The binder, an antibody Fv, covers a surface near the C-terminus of a STAS domain-containing protein from Nocardioides. The patch spans a partly hydrophobic helix, the neighboring strand and loops, and an acidic tail.

Target: MEEPPFASVVDPATRTVTVTGGVWGFRDVEELDRAITTASTGLTQSITLDLTRAEFLPSLGIGTLLSLRRRMRLHGADLTVVAAPGTVAHRVLMITGVEVVESDG

Starting design: VH: EVQLVESGGGLVQPGGSLRLSCAASGFNIDDYHIHWVRQAPGKGLEWVASILIFAGKTSYADSVKGRFTISADTSKNTAYLQMNSLRAEDTAVYYCARGLSSGAGYWGQGTLVTVSS VL: DIQMTQSPSSLSASVGDRVTITCRASQSIDYKLAWYQQKPGKAPKLLIYSAFRLQSGVPSRFSGSRSGTDFTLTISSLQPEDFATYYCQQSQGGTVTFGQGTKVEIK

Structure prediction before any mutation:
């Protein structure tokens, strides 16, 4: 079983941050926070976080996403989280009650 | 094509039991919250129960707690509502629906349960 | 349980009118509110989720907003197909509560 390393890629045309590999620890969560903050122009613009290819999302990551979403909403922006059914990331989001868009089509 | 099809409704006497089925297609019910929502004739919508199968989590409205049990069989991609100790106020169309955090975008056609002596 | 107080219980309106329906939650539900349309003999149809997000395939004349625990569904220009009953629904904390409904009738 491999633990693929965390990576994120920003598509500025669609304002989408795509995660590959896993969010395995504190450093990865910090990098994800930075990627979201940068892509949303300091949490002032709406963005999409694409977790459809993410292998893992820890509880620290969930807390960080909820904090970022709340702060973006204070600026009239939003964080759209996309995940694929059947993945660990999707299941963690479902258990924790995080609003998610499913990528089943 | 996501579909939900309810079955098992009918006429039952007070104190009786009935089991409703919600057959799902186009998705794996293990991955989503499945809900039962009922609507008494001429009345509004009332949530009844929910299940998140992979997590083993269930929840119930106070009005049915202790009388109704939600369950599922993932091999049949089907959710169930076991209704015991039925009362006249349980008379309603029963819908199953998929979704909790994003609202329920998929609903079945409903199945009528009539509790009458 | 979280109570959802929906108002009005009914209203009459003409095609082209701006229609506003409100729901008040008895406590904070963050943005975990959905709006549904239901026509007689049919299952409810999701219009708005997360308080302000338009469901796919729903016309842009529908919108939702939040101010604290007060939530609003707005139809900017009522169409003949919009005469229906509307429900709000909260999903905070793993329980689900619907408002009592608002019937929108032709004037």
């Amino acid at each position: 079983m491999e633990e693929p390393p965390f990576a994120s890629v920003v598509d500025p045309a669609t304002r989408t941050v795509t995660v590959t590999g896993g969010v395995w620890g504190f450093r990865d969560v910090e990098e994800l926070d930075r990627a979201i903050t940068t892509a949303s122009t300091g949490l002032t613009q709406s963005i999409t976080l694409d977790l459809t290819r993410a292998e893992f999302l820890p509880s620290l990551g969930i807390g960080t996403l909820l904090s970022l979403r709340r702060r973006m909403r204070l600026h009239g922006a939003d964080l759209t989280v996309v995940a694929a059914p059947g993945t660990v990331a999707h299941r963690v989001l479902m258990i924790t009650g995080v609003e998610v868009v499913e990528s089943d089509g | 094509e996501v579909q939900l099809v309810e079955s098992g409704g009918g006429l039952v006497q007070p104190g009786g039991s009935l089991r409703l089925s919600c057959a799902a297609s186009g998705f794996n019910i293990d991955d989503y919250h499945i809900h039962w929502v009922r609507q008494a004739p001429g009345k509004g919508l009332e949530w009844v129960a929910s299940i998140l199968i992979f997590a083993g989590k269930t929840s119930y409205a106070d009005s049915v707690k202790g009388r109704f049990t939600i369950s599922a069989d993932t091999s049949k991609n089907t959710a169930y509502l076991q209704m015991n100790s039925l009362r006249a106020e349980d008379t309603a169309v029963y819908y199953c629906a998929r979704g909790l955090s994003s609202g329920a975008g998929y609903w079945g056609q409903g199945t009528l349960v009539t509790v009458s002596s | 349980d979280i109570q959802m107080t929906q108002s009005p219980s009914s209203l009459s309106a003409s095609v082209g009118d701006r229609v506003t329906i409100t729901c008040r939650a008895s406590q904070s539900i963050d943005y975990k509110l959905a709006w549904y349309q239901q026509k007689p003999g049919k299952a409810p149809k999701l219009l708005i989720y997360s308080a302000f997000r338009l469901q796919s395939g729903v016309p842009s004349r529908f919108s939702g907003s939040r101010s604290g625990t007060d939530f609003t569904l707005t139809i900017s220009s009522l169409q003949p197909e919009d005469f229906a009953t509307y429900y709000c629904q909260q999903s905070q904390g793993g329980t689900v509560t619907f408002g009592q409904g608002t019937k929108v009738e032709i004037k």

Every structure and effect on binding here comes from computer prediction, with nothing measured. HC and LC mark the antibody's heavy and light chains, each numbered sequentially, and unprefixed residues belong to the target.

## Variant 1

The mutations are HC S101W + LC K32T + LC R53H. HC S101 has no steady contact, LC K32 hydrogen-bonds to the G97 backbone, and LC R53 pairs with D78 and bonds to T80.

Predicted binding is sharply reduced, and no reliable pose emerges. Shortening two basic side chains may cost their polar contacts, though the bulky tryptophan could also interfere.

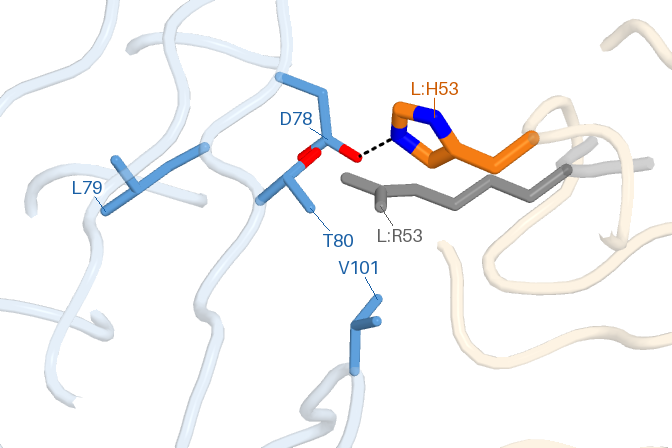
LC R53H near D78 and T80, with the old side chain gray, the new one orange and target residues blue. Each close-up shows one of several predicted models, with close polar atoms joined by dashes; some don't hold up in repeat predictions, and the text doesn't count them.

## Variant 2

Next is HC L100F + LC F52Y + LC Q55R. Of the original residues, only LC F52 holds a contact, against D78.

This ranks better and becomes the running best. HC F100 in CDR-H3 packs against P85, H90, V100 and E102, while LC Y52 adds a hydrogen bond to D78 and LC R55 grazes G105. Nearby, HC R98 pairs with E102 and HC S101 bonds to the V100 backbone. The ring and hydroxyl plausibly help, but their shares cannot be separated.

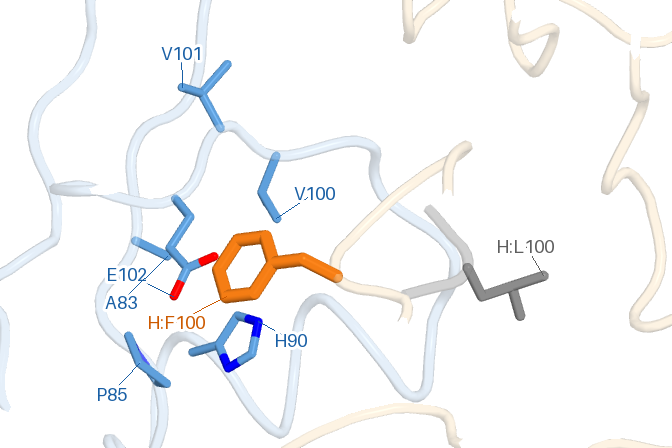
HC L100F near P85, H90, V100 and E102, with the old binder overlaid on the new pose.

## Variant 3

HC D31N + HC F100W + LC R53Y alters the salt bridges to R91 and D78, along with the ring beside P85 and H90.

Computed binding drops steeply, leaving the pose uncertain. Both bridges lose a charged partner, and tryptophan may be too large.

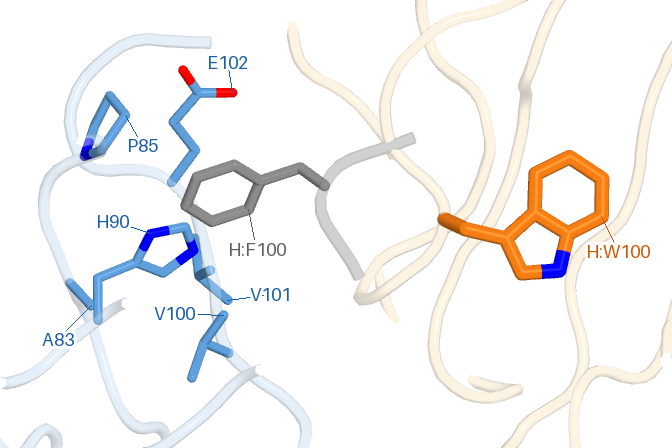
HC F100W near P85, H90 and V100, overlaid on the earlier pose.

## Variant 4

In HC L52M + LC Y31N, the leucine being replaced rests on M94 and the tyrosine on R73.

The pair ranks far worse and has no dependable pose. Asparagine cannot offer arginine a broad aromatic face, and flexible methionine may fit M94 less snugly.

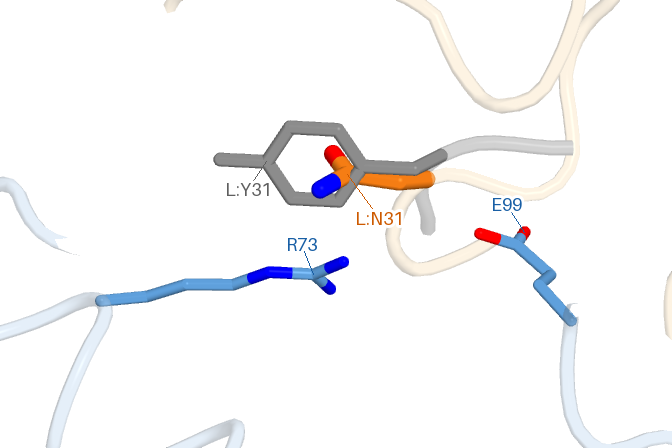
LC Y31N near R73 and E99.

## Variant 5

LC Y31Q + LC S50Q replaces the tyrosine against R73 and a serine that now only brushes E99.

Predicted binding is reduced. LC Q31 still touches R73 and bonds to D78, and LC Q50 bonds to the V100 backbone, but the bridge from HC R98 to E102 disappears. The new hydrogen bonds apparently do not repay what is lost.

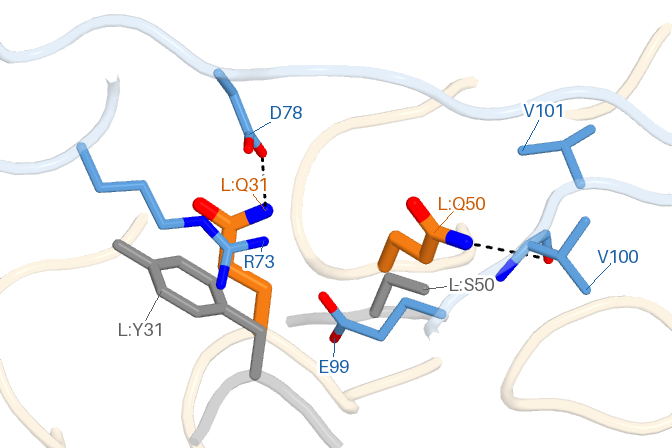
LC Y31Q + LC S50Q near R73, D78, E99 and V100.

## Variant 6

HC F54Y + LC Y31N changes two aromatics, the first lying across R91, M94 and I95, the second against R73.

The combination is computed to be strongly unfavorable, without a trustworthy pose. A hydroxyl may suit the greasy helix face poorly, but LC Y31N, shared with variant 4, could explain both results.

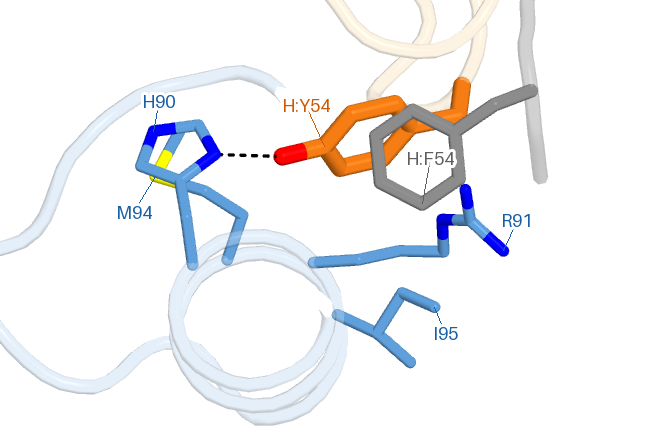
HC F54Y near R91, M94 and I95.

## Variant 7

HC F100L + HC G105S + LC R55Q reverses two earlier mutations and replaces a glycine with no steady contact. HC F100 sits against P85, H90, V100 and E102, and LC R55 just reaches G105.

It ranks far worse. None of the new residues holds a contact, and the links from HC R98 to E102 and HC S101 to V100 vanish. This suggests the phenylalanine helps seat CDR-H3, although the other mutations may contribute.

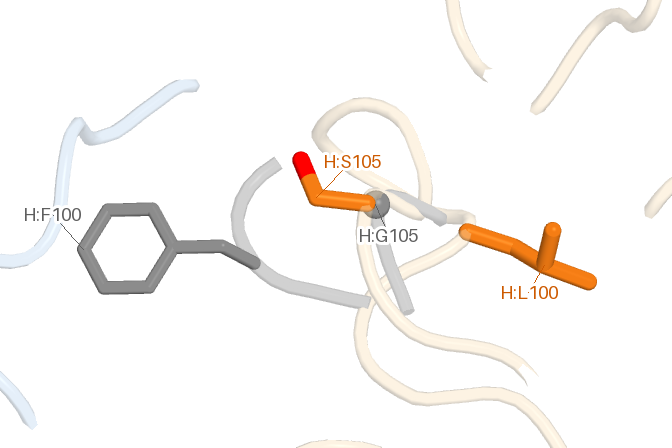
HC F100L + HC G105S, with the old binder overlaid on the new pose and no target residue close enough to draw.

## Variant 8

HC A104I + LC Q92L changes CDR-H3 and CDR-L3 residues that make no lasting contact with the target.

Computed binding goes up, and this becomes the running best. Neither new side chain engages the target. E102 gains a hydrogen bond from the HC S101 backbone while losing HC R98 and HC F100. The contacts do not explain the gain, which might reflect a change in loop shape.

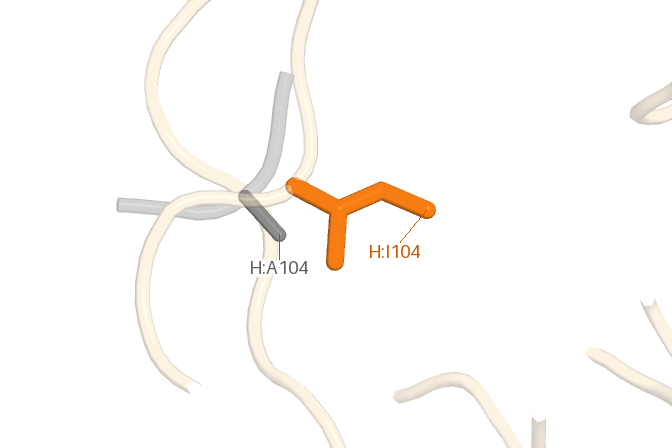
HC A104I, with no target residue close enough to draw.

## Variant 9

HC G99S + HC S102T modifies two CDR-H3 residues that lightly touch E102 and V100, respectively.

Predicted binding is improved, so both mutations join the running best. HC T102 packs against E99, HC S99 grazes M94, and HC F100 picks up V101. Replacing glycine and adding a branched side chain may stiffen the loop against the target.

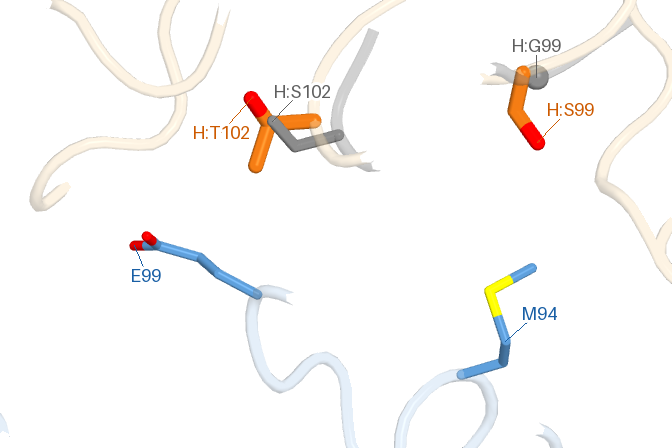
HC G99S + HC S102T near M94 and E99.

## Variant 10

LC Y31N + LC Y49L + LC S50I replaces the ring on R73, a framework tyrosine skimming V101, and the serine at the edge of E99.

Predicted binding falls heavily, and the pose becomes unreliable. LC Y31N is again a suspect, and isoleucine would be a poor neighbor for a carboxylate.

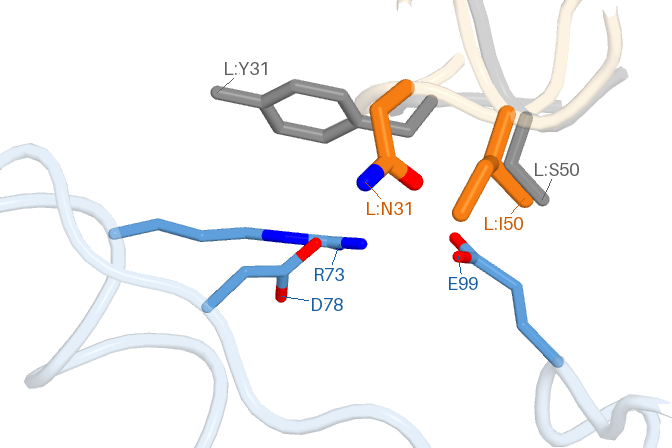
LC Y31N + LC S50I near R73, D78 and E99, overlaid on the earlier pose.

## Variant 11

Here the mutations are HC A55S + HC S101P. The alanine is in slight contact with I95, while the serine bonds to the V100 backbone and, through its own backbone, to E102.

The result ranks much worse. HC S55 and HC L52 now pack against I95, but HC P101 loses both hydrogen bonds. Proline has neither a hydroxyl nor a backbone NH, making it the likelier cause.

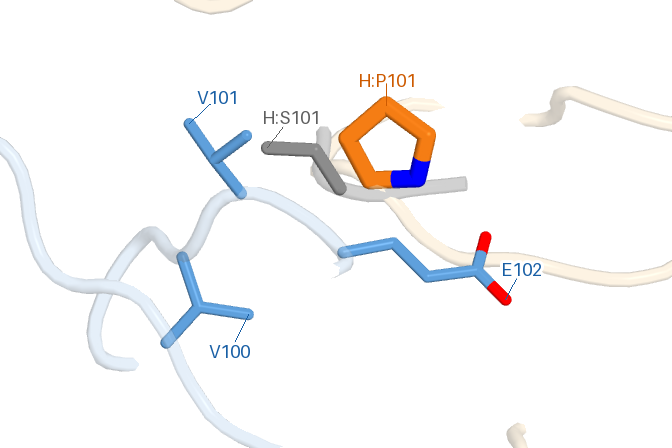
HC S101P near V100, V101 and E102.

## Variant 12

HC Y32K + LC Y52R exchanges two tyrosines for basic residues. HC Y32 packs against P85 and E102 and bonds to D104, while LC Y52 packs against and bonds to D78.

Computed binding goes far down, with no convincing pose. Positive charge looks complementary here, but flexible chains probably cannot replace the rings' packing and well-placed hydroxyls.

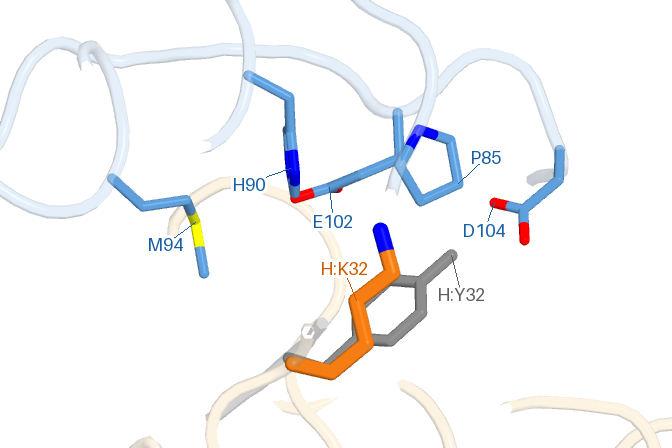
HC Y32K near P85, E102 and D104, overlaid on the earlier pose.

## Variant 13

HC F54L + LC Y31Q removes the ring covering R91, M94 and I95 and the one beside R73.

This is computed to be highly unfavorable, and the pose is uncertain. LC Y31Q kept a pose in variant 5, on an earlier background, hinting that leucine covers the helix inadequately.

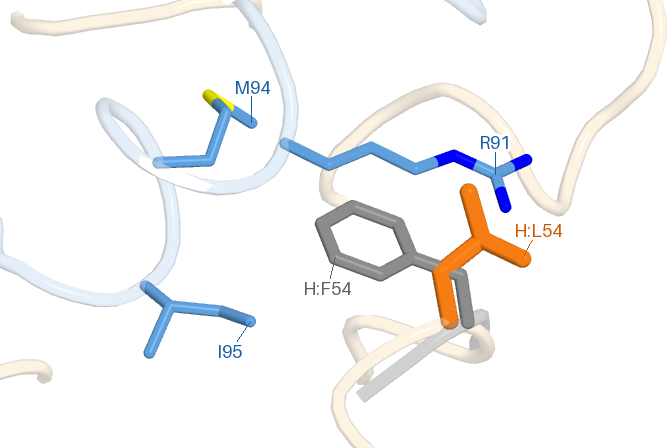
HC F54L near R91, M94 and I95, overlaid on the earlier pose.

## Variant 14

HC Y32N + HC R98E changes the tyrosine spanning P85, E102 and D104, and an arginine now bonded to the G105 backbone.

Predicted binding is greatly reduced, with no credible pose. Asparagine likely falls short of the tyrosine's reach, and the acidic tail should repel glutamate.

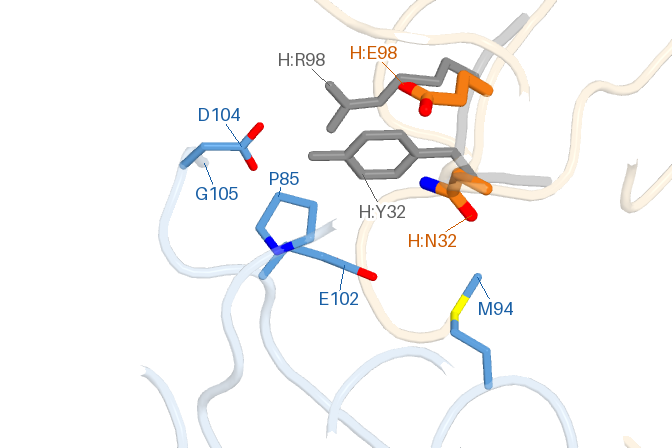
HC Y32N + HC R98E near P85, E102, D104 and G105, overlaid on the earlier pose.

## Variant 15

HC Y32H + HC S101T makes conservative swaps at the tyrosine touching P85, E102 and D104 and the serine bonded to V100 and E102.

The variant ranks far worse. HC H32 retains only P85, HC T101 keeps only the V100 bond, and HC F100 loses V101. A looser hold on the tail is the likely reason.

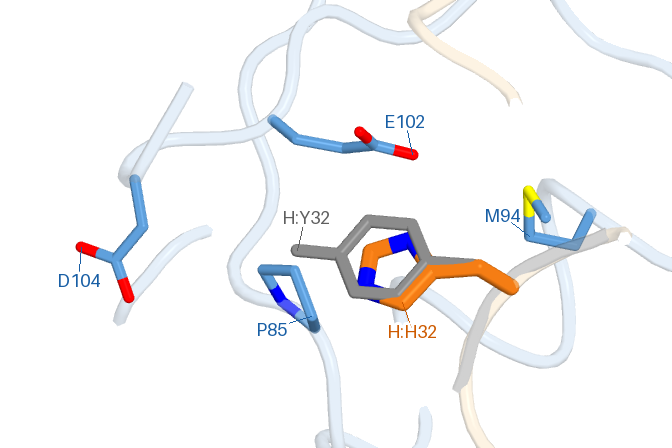
HC Y32H near P85, E102 and D104.

## Variant 16

In HC D31R + HC T102N + LC Y49W, the aspartate pairs with R91 and touches P85, the threonine rests on E99, and the tyrosine skims V101.

Computed binding goes down sharply, and no firm pose remains. Arginine facing R91 plausibly turns attraction into repulsion, though the other swaps may add to the loss.

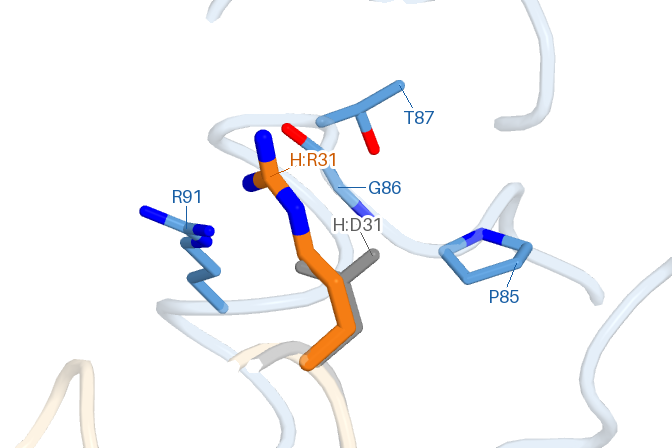
HC D31R near P85 and R91, overlaid on the earlier pose.

## What this target wants

The overall best is variant 9, which ranks far better than the start and has a confidently predicted interface. It carries HC G99S + HC L100F + HC S102T + HC A104I + LC F52Y + LC Q55R + LC Q92L.

Final design: VH: EVQLVESGGGLVQPGGSLRLSCAASGFNIDDYHIHWVRQAPGKGLEWVASILIFAGKTSYADSVKGRFTISADTSKNTAYLQMNSLRAEDTAVYYCARSFSTGIGYWGQGTLVTVSS VL: DIQMTQSPSSLSASVGDRVTITCRASQSIDYKLAWYQQKPGKAPKLLIYSAYRLRSGVPSRFSGSRSGTDFTLTISSLQPEDFATYYCQQSLGGTVTFGQGTKVEIK

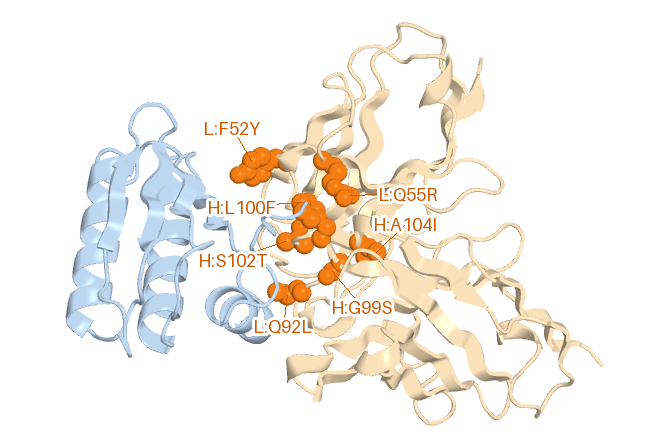
The final complex, with the target pale blue, the binder pale orange and mutated side chains as orange spheres.

No mutation was tested alone, so individual preferences are inferences. On the helix, the predictions favor acidic HC D30 and HC D31 facing R91, with HC F54 and HC L52 giving hydrophobic cover around M94. Toward the tail, they favor HC Y32 reaching D104, basic HC R98 at G105, and a CDR-H3 with aromatic HC F100 (now against V101 and G105), small hydrogen-bonding HC S101, and HC T102 against E99.

On the light chain, they favor aromatic LC Y31 against R73, LC K32 reaching the G97 backbone, and LC Y52 and LC R53 bonding to D78. They argue against neutralizing or reversing the paired charges, trading contact rings for smaller or flexible side chains, and putting proline where the backbone donates a hydrogen bond.